# Mutations in a minibinder against RsfS

The target was the ribosomal silencing factor RsfS from Planctomycetota.

Target sequence: MEYSAHDFAIKAAQIASELNCTDLVVLDLAGRSPATDFFVIGTGTSDRQMRTIADDIAEAGRKMGFGLFGRAGYEQGRWILLDFVTVVVHLFDSEYRQYYDLELLWGDAKKVDWEK

Starting binder sequence: NKLEALEKYMKPIVDAYLSDSFTDERLEQYIEEFGKLYKKINPDLTKEEAIEIIRERVLEIMKEKQQ

Folding the sequences together gives this model.
Amino acid sequence: MEYSAHDFAIKAAQIASELNCTDLVVLDLAGRSPATDFFVIGTGTSDRQMRTIADDIAEAGRKMGFGLFGRAGYEQGRWILLDFVTVVVHLFDSEYRQYYDLELLWGDAKKVDWEK
Amino acid sequence: NKLEALEKYMKPIVDAYLSDSFTDERLEQYIEEFGKLYKKINPDLTKEEAIEIIRERVLEIMKEKQQ
């Protein structure tokens, strides 16, 4: 009945996908980041959609034993960061996804197969 | 480039800290992460030098956001 950070990262990506987030990537940062184990990165279509995805991921996290530790950008809805400690979720609009290019920093990280 | 990407990544982390979303300990974990990334970009630096440069930059970003 206990969930791993890997399980939660996959669940977060699936929630985002069900709400029409695109270009979803799950990165395994083990051995590369002292701050977290997984990134979930996705591209949203509106501030309302991204806030809804953020709320749903946080609710799933609460039920799976992953509490929301910190949050940034929620009200602006252009880059929303959800920090669950072992998993960090990044939701960008398409312009910000390209501008910030967060994946560049971990181009060598393994991608997790999150579909099904 | 990677340096520009790192600079941009630090800003929402600082936002989260300034809004009291993160503990001091959590911010320190992020500073260590930023330092590790910075050392990859500047391999001639020691880990300690990279972390110190990053700490100073984080402080500058905090001052910018308070103005």
């Amino acid at each position: 009945m206990e969930y791993s950070a890997h399980d939660f990262a996959i669940k977060a990506a699936q929630i985002a996908s069900e709400l029409n987030c695109t270009d979803l990537v799950v990165l395994d940062l083990a051995g590369r980041s002292p701050a977290t184990d997984f990134f979930v990165i996705g591209t949203g279509t509106s501030d309302r959609q991204m806030r809804t995805i953020a709320d749903d991921i946080a609710e799933a996290g609460r039920k799976m034993g992953f509490g929301l530790f910190g949050r940034a950008g929620y009200e602006q809805g252009r880059w929303i960061l959800l920090d669950f400690v072992t998993v960090v979720v990044h939701l960008f609009d398409s312009e910000y996804r390209q501008y910030y290019d967060l994946e560049l920093l971990w181009g060598d990280a393994k991608k997790v197969d999150w579909e099904k | 480039n990677k340096l520009e990407a790192l600079e941009k990544y630090m800003k929402p982390i600082v936002d989260a800290y300034l809004s009291d979303s993160f503990t001091d300990e959590r911010l320190e974990q992020y500073i260590e992460e930023f330092g590790k990334l910075y050392k990859k970009i500047n391999p001639d630096l020691t880990k300690e030098e990279a972390i110190e440069i990053i700490r100073e930059r984080v402080l500058e970003i905090m001052k910018e956001k308070q103005q």

All structures and changes in binding described here came from computation, and none was measured.

## Along the two helices

Ala5Met + Lys40Ala was a poorer predicted binder than the starting design. In binder helix 1, Ala5 had touched target Leu105, and methionine also reached Tyr100, Asp101 and Leu104. In helix 2, however, Lys40Ala removed a salt bridge to target Asp108, a loss that may have outweighed the added packing.

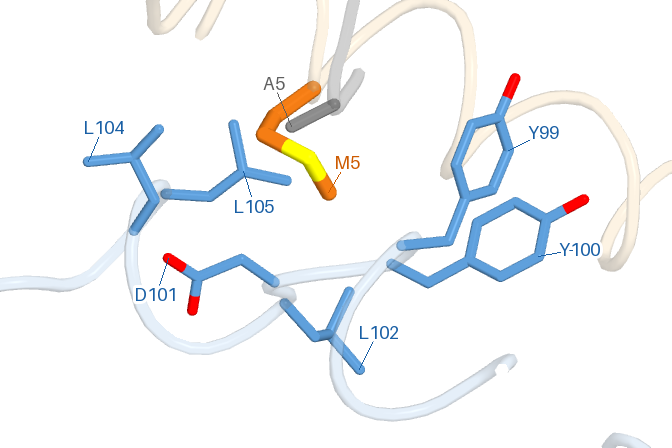
Ala5Met beside target Tyr100, Asp101, Leu104 and Leu105, with the old side chain gray, the new one orange and target residues blue. Dashes in these pictures mark polar contacts in a single prediction; the text follows the consensus of the predictions, so the two can differ.

With Arg26Glu + Lys36Ser, both in helix 2, predicted affinity was far lower, and no reliable binding arrangement emerged. Arg26 had formed a salt bridge with target Asp83 and hydrogen bonds to the backbone of Ala35 and Val85, while binder Lys36 had bonded to the target's Gly31 backbone. Glutamate would plausibly repel Asp83, although its effect was not isolated.

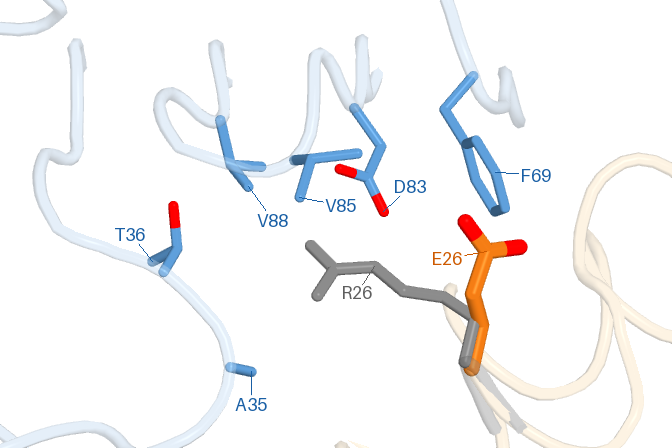
Arg26Glu laid onto the earlier design's pose, near target Ala35, Asp83 and Val85.

The helix 1 mutant Lys2His + Ala16Leu was inferior by the score. Histidine preserved the contact with target Leu104. Where alanine had grazed target Arg71 and Ala72, leucine pressed against both, as well as Gly70 and Leu81. Binder Ser21 and Phe22 lost contact with Gly70, suggesting that the added bulk disturbed their loop.

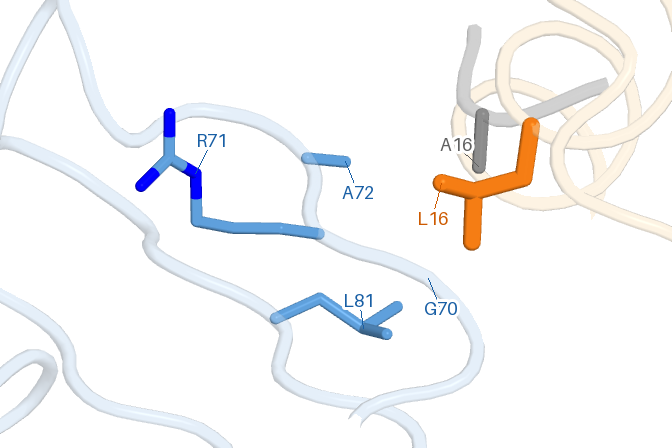
Ala16Leu with target Gly70, Arg71, Ala72 and Leu81.

Asn1Gly + Glu33Asp was predicted to bind far worse and could not be placed with confidence. The terminal Asn1 had only brushed target Leu104, whereas Glu33 in helix 2 had hydrogen-bonded to target Ser33 and lain against Pro34, Ala35 and Trp106. Aspartate retained the charge but, being one carbon shorter, may have lacked the reach.

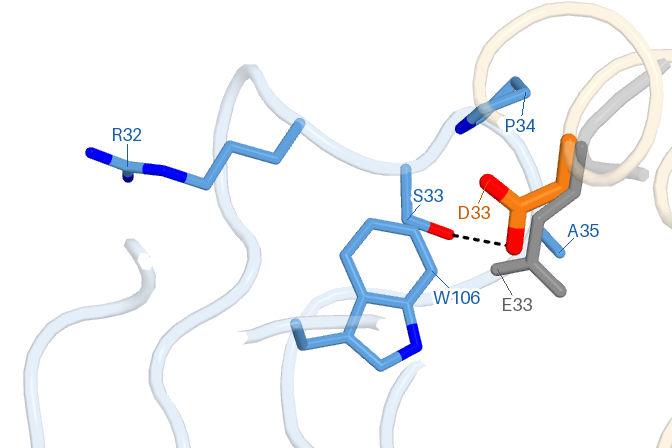
Glu33Asp near target Ser33, Pro34, Ala35 and Trp106.

## Facing the target's strands

Phe22Met + Arg26Lys was a much poorer predicted binder, again without a dependable pose. Phe22, in the binder's loop, had rested against target Phe69, Gly70 and Asp83. Methionine lacked its flat ring, and lysine offered fewer hydrogen-bond donors than arginine. Positive charge alone may therefore have been insufficient at position 26, but either mutation could have been responsible.

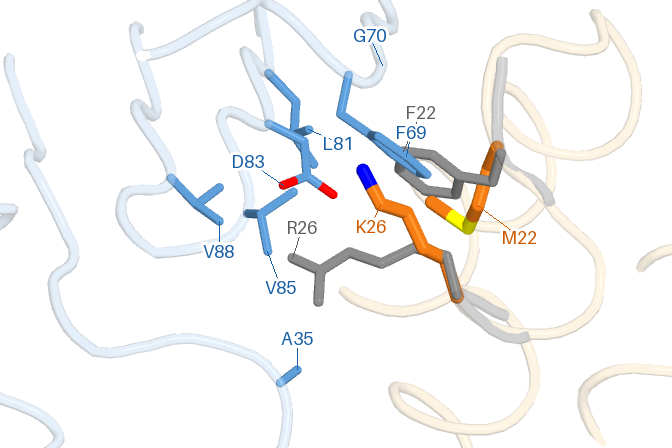
Phe22Met + Arg26Lys laid onto the earlier design's pose, near target Phe69, Asp83 and Val85.

Pro12Leu + Tyr30Met was predicted to bind far better and replaced the start as the working design. In helix 1, proline had contacted target Trp79, and leucine extended to Phe92 and Tyr100. In helix 2, Met30 gave up tyrosine's hydrogen bond to target Asp83 and scarcely reached Ala35. Binder Tyr9 gained a hydrogen bond to target His90. Leucine probably suited both the aromatic patch and the helix better than proline, though the gain belonged to the pair.

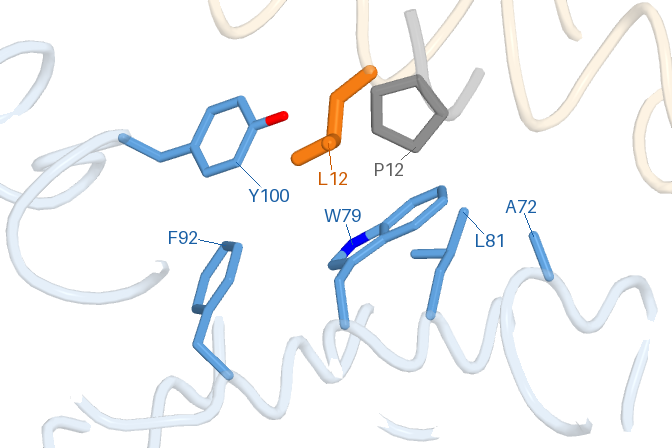
Pro12Leu with target Trp79, Phe92 and Tyr100.

## Helix 1 and the adjoining loop

The modelled interface deteriorated with Ala5Leu + Asn42Asp. Leu5 kept alanine's contact with target Leu105 and added Trp79, Tyr100 and Leu102, but binder Lys8 lost its hydrogen bond to the target's Tyr99 backbone, suggesting that helix 1 had shifted. Loop position 42 made no lasting target contact before or after.

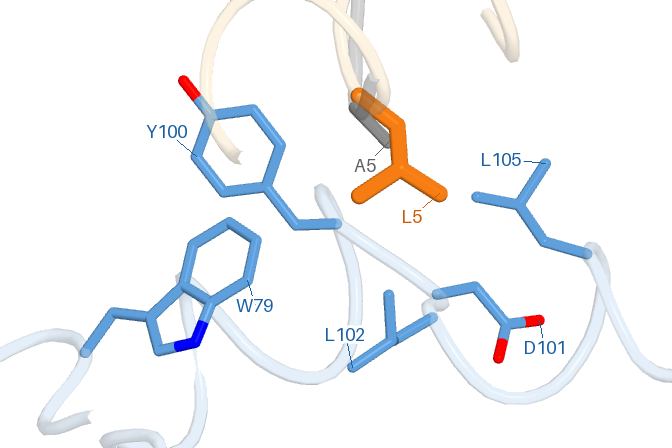
Ala5Leu near target Trp79, Tyr100, Leu102 and Leu105, with the old binder laid onto the new pose.

Leu6Tyr + Leu12Ile was far inferior to the working design by the score, and its placement was uncertain. Leu6 had only skimmed target Leu105, while binder Leu12 had occupied the aromatic patch. Isoleucine's branching near the backbone may have fitted that patch badly, or tyrosine may have been too bulky at position 6.

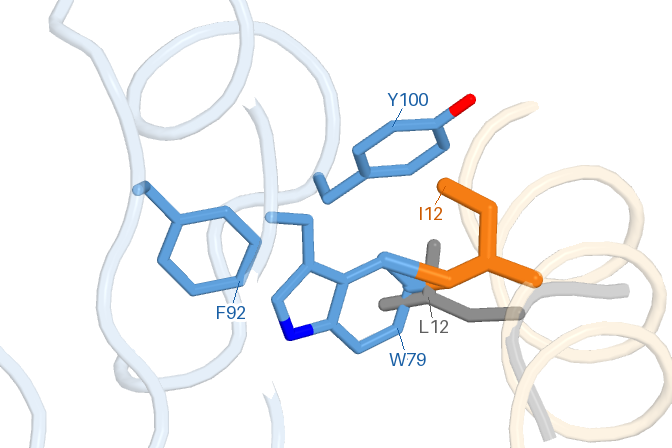
Leu12Ile beside target Trp79, Phe92 and Tyr100.

Lys8Arg + Asp20Gly left predicted affinity essentially unchanged and was not retained. Like lysine, arginine bonded to the backbone of target Tyr99 and lay along Tyr99 and Tyr100, consistent with either long, basic side chain serving there. Neither residue at loop position 20 engaged the target steadily.

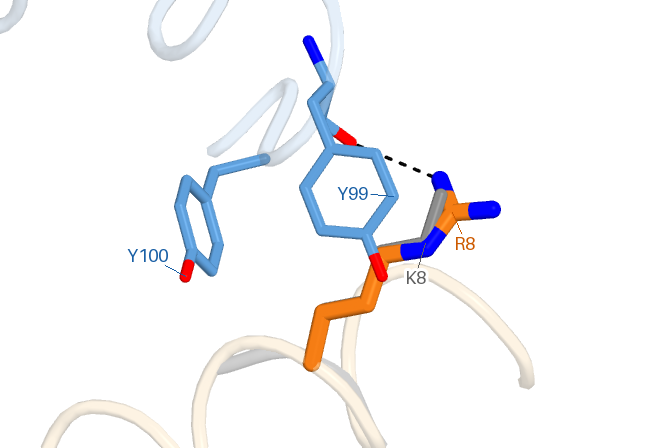
Lys8Arg alongside target Tyr99 and Tyr100.

Ala5Leu + Lys8Arg was a better predicted binder and became the working design. This time Leu5 reached beyond target Leu105 to Asp101 and Leu104, and Arg8 maintained the bond to target Tyr99, although binder Lys2 lost contact with Leu104. Given the earlier result with Ala5Leu + Asn42Asp, leucine's value apparently depended on its accompanying mutation and on how the helix sat.

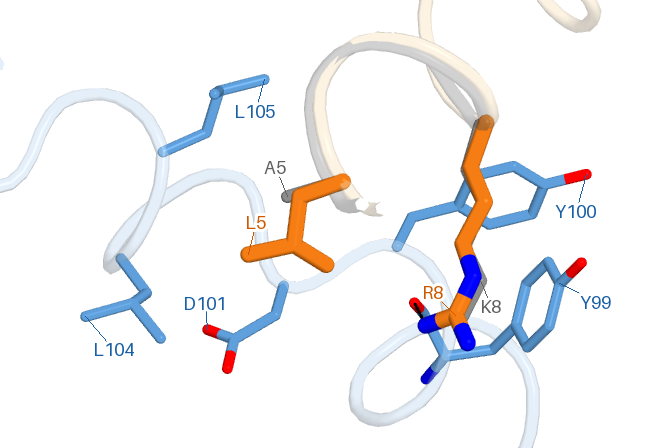
Ala5Leu + Lys8Arg with target Tyr99, Tyr100, Asp101, Leu104 and Leu105.

For the loop mutant Asp20Gly + Ser21Ala, predicted affinity was higher, and both mutations were carried forward. Position 20 still had no stable partner, and alanine exchanged serine's hydrogen bond to the target's Arg71 backbone for glancing contacts from Phe69 to Ala72. These contacts did not explain the gain.

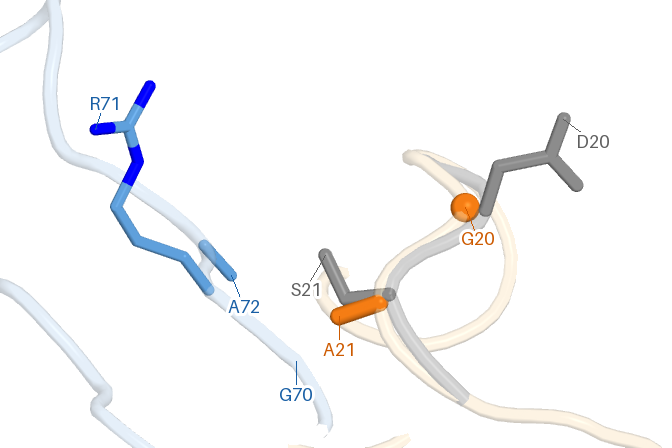
Asp20Gly + Ser21Ala near target Gly70, Arg71 and Ala72.

Leu5Ala + Leu12Met was predicted to bind worse. Alanine surrendered the contacts with target Asp101 and Leu104, while methionine kept leucine's aromatic partners and added target Leu102. Binder Tyr9 also lost its hold on target His90. Together, these losses seemed to exceed anything the flexible methionine contributed.

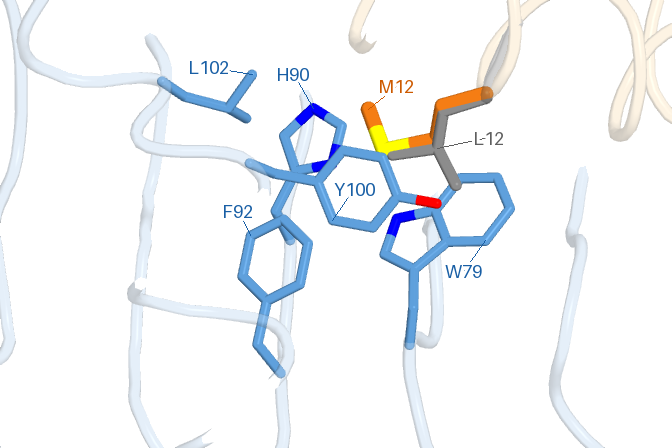
Leu12Met among target Trp79, His90, Phe92, Tyr100 and Leu102.

With Arg8Val + Tyr9Trp, the modelled interface deteriorated sharply, leaving no trustworthy pose. Valine's side chain could not reproduce arginine's hydrogen bond to target Tyr99. Binder Tyr9 had bonded to target His90 and nestled against Leu102, Leu105 and Trp106, a site perhaps too tight for tryptophan.

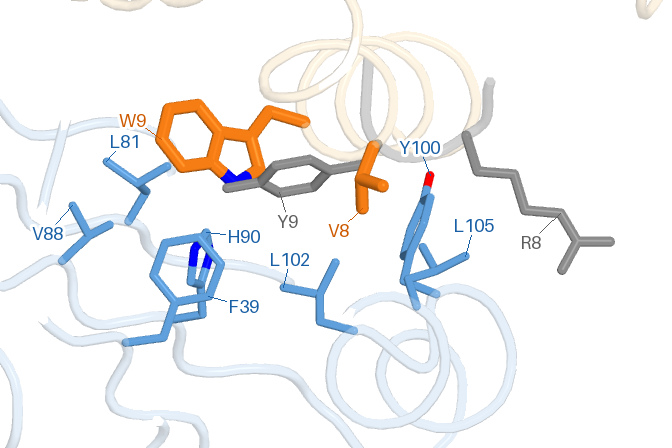
Arg8Val + Tyr9Trp near target His90, Tyr100, Leu102 and Leu105.

## Around target Trp79 and Trp106

Leu12Tyr + Leu37Met was inferior by the score. In helix 2, Met37 preserved leucine's contacts with target Leu105 and Trp106. Tyr12 bonded to the backbone of target Trp79 and reached Leu81 but left Phe92 and Tyr100, and binder Tyr9 parted from target His90. The new hydrogen bond apparently did not compensate.

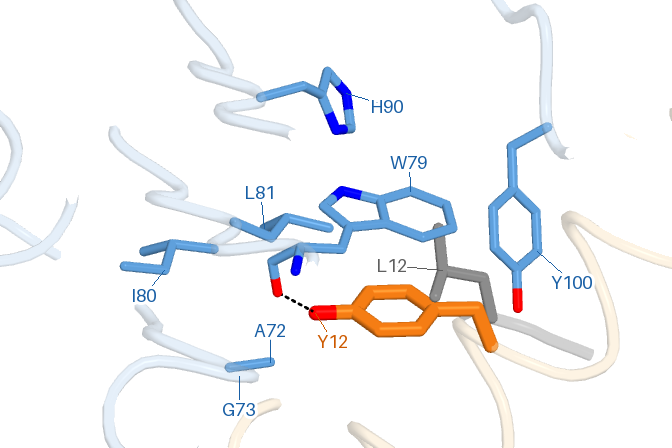
Leu12Tyr with target Trp79, Leu81, His90 and Tyr100.

Glu33Gln + Asp44Ser was predicted to bind about as well as the working design, which was kept. Glutamine retained the hydrogen bond to target Ser33 and still touched Ala35 and Trp106, though it no longer bonded to the latter. Loop position 44 had no consistent contact in either form. Set beside the aspartate mutant, this suggested that length mattered more than charge at position 33.

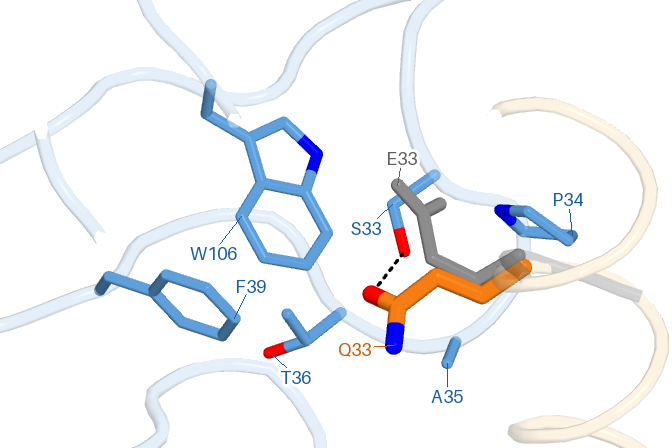
Glu33Gln beside target Ser33, Pro34, Ala35 and Trp106.

Leu5Tyr + Lys36Phe made no appreciable difference to predicted affinity and was not adopted. Tyr5 traded target Leu105 for Tyr100, and Phe36 replaced a hydrogen bond to the target's Arg32 backbone with packing against Arg32 and Trp106. Binder Tyr9 lost its contacts with target His90 and Trp106, so gains and losses may have cancelled.

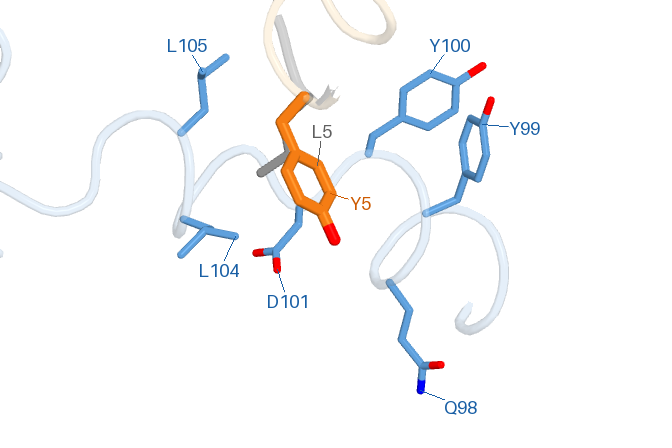
Leu5Tyr near target Tyr100, Asp101, Leu104 and Leu105.

## The interface as a whole

The best design carried Ala5Leu + Lys8Arg + Pro12Leu + Asp20Gly + Ser21Ala + Tyr30Met. It was predicted to bind far better than the start, through a confidently modelled interface.

Final binder sequence: NKLELLERYMKLIVDAYLSGAFTDERLEQMIEEFGKLYKKINPDLTKEEAIEIIRERVLEIMKEKQQ

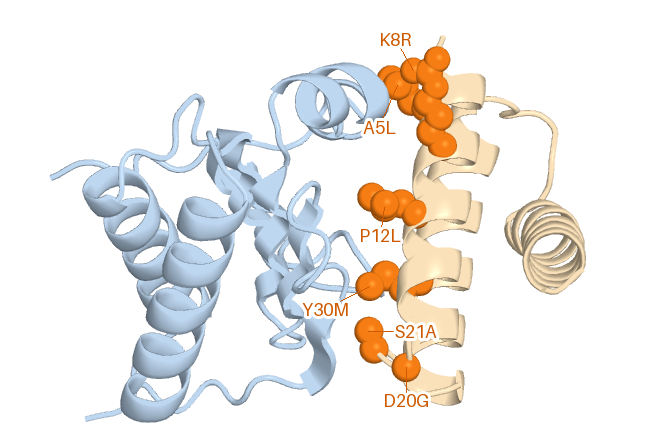
The final complex, with the target pale blue, the binder pale orange and side chains that differ from the start as orange spheres.

Because mutations came in pairs, preferences at single positions remained inferences. On binder helix 1, the predictions favored leucine at 12 against target Trp79, Phe92 and Tyr100, tyrosine at 9 bonded to target His90, and a long, basic residue at 8 reaching the target's Tyr99 backbone. Leucine at 5, beside target Leu104 and Leu105, was favored together with Arg8. The preferred loop combined Gly20 and Ala21 with the original Phe22.

On helix 2, the predictions favored arginine at 26 opposite target Asp83, glutamate or glutamine at 33 reaching target Ser33, and methionine at 30 when introduced with Leu12. The best design also kept hydrophobic Leu37 against target Leu105 and Trp106, and Lys40 paired with target Asp108.

The predictions argued against mutants that replaced binder Arg26, shortened positions 33 or 40, enlarged positions 6, 9 or 16, or exchanged Leu12 for isoleucine, methionine or tyrosine. Extra contact from a larger side chain often brought no predicted benefit when established interactions were lost elsewhere.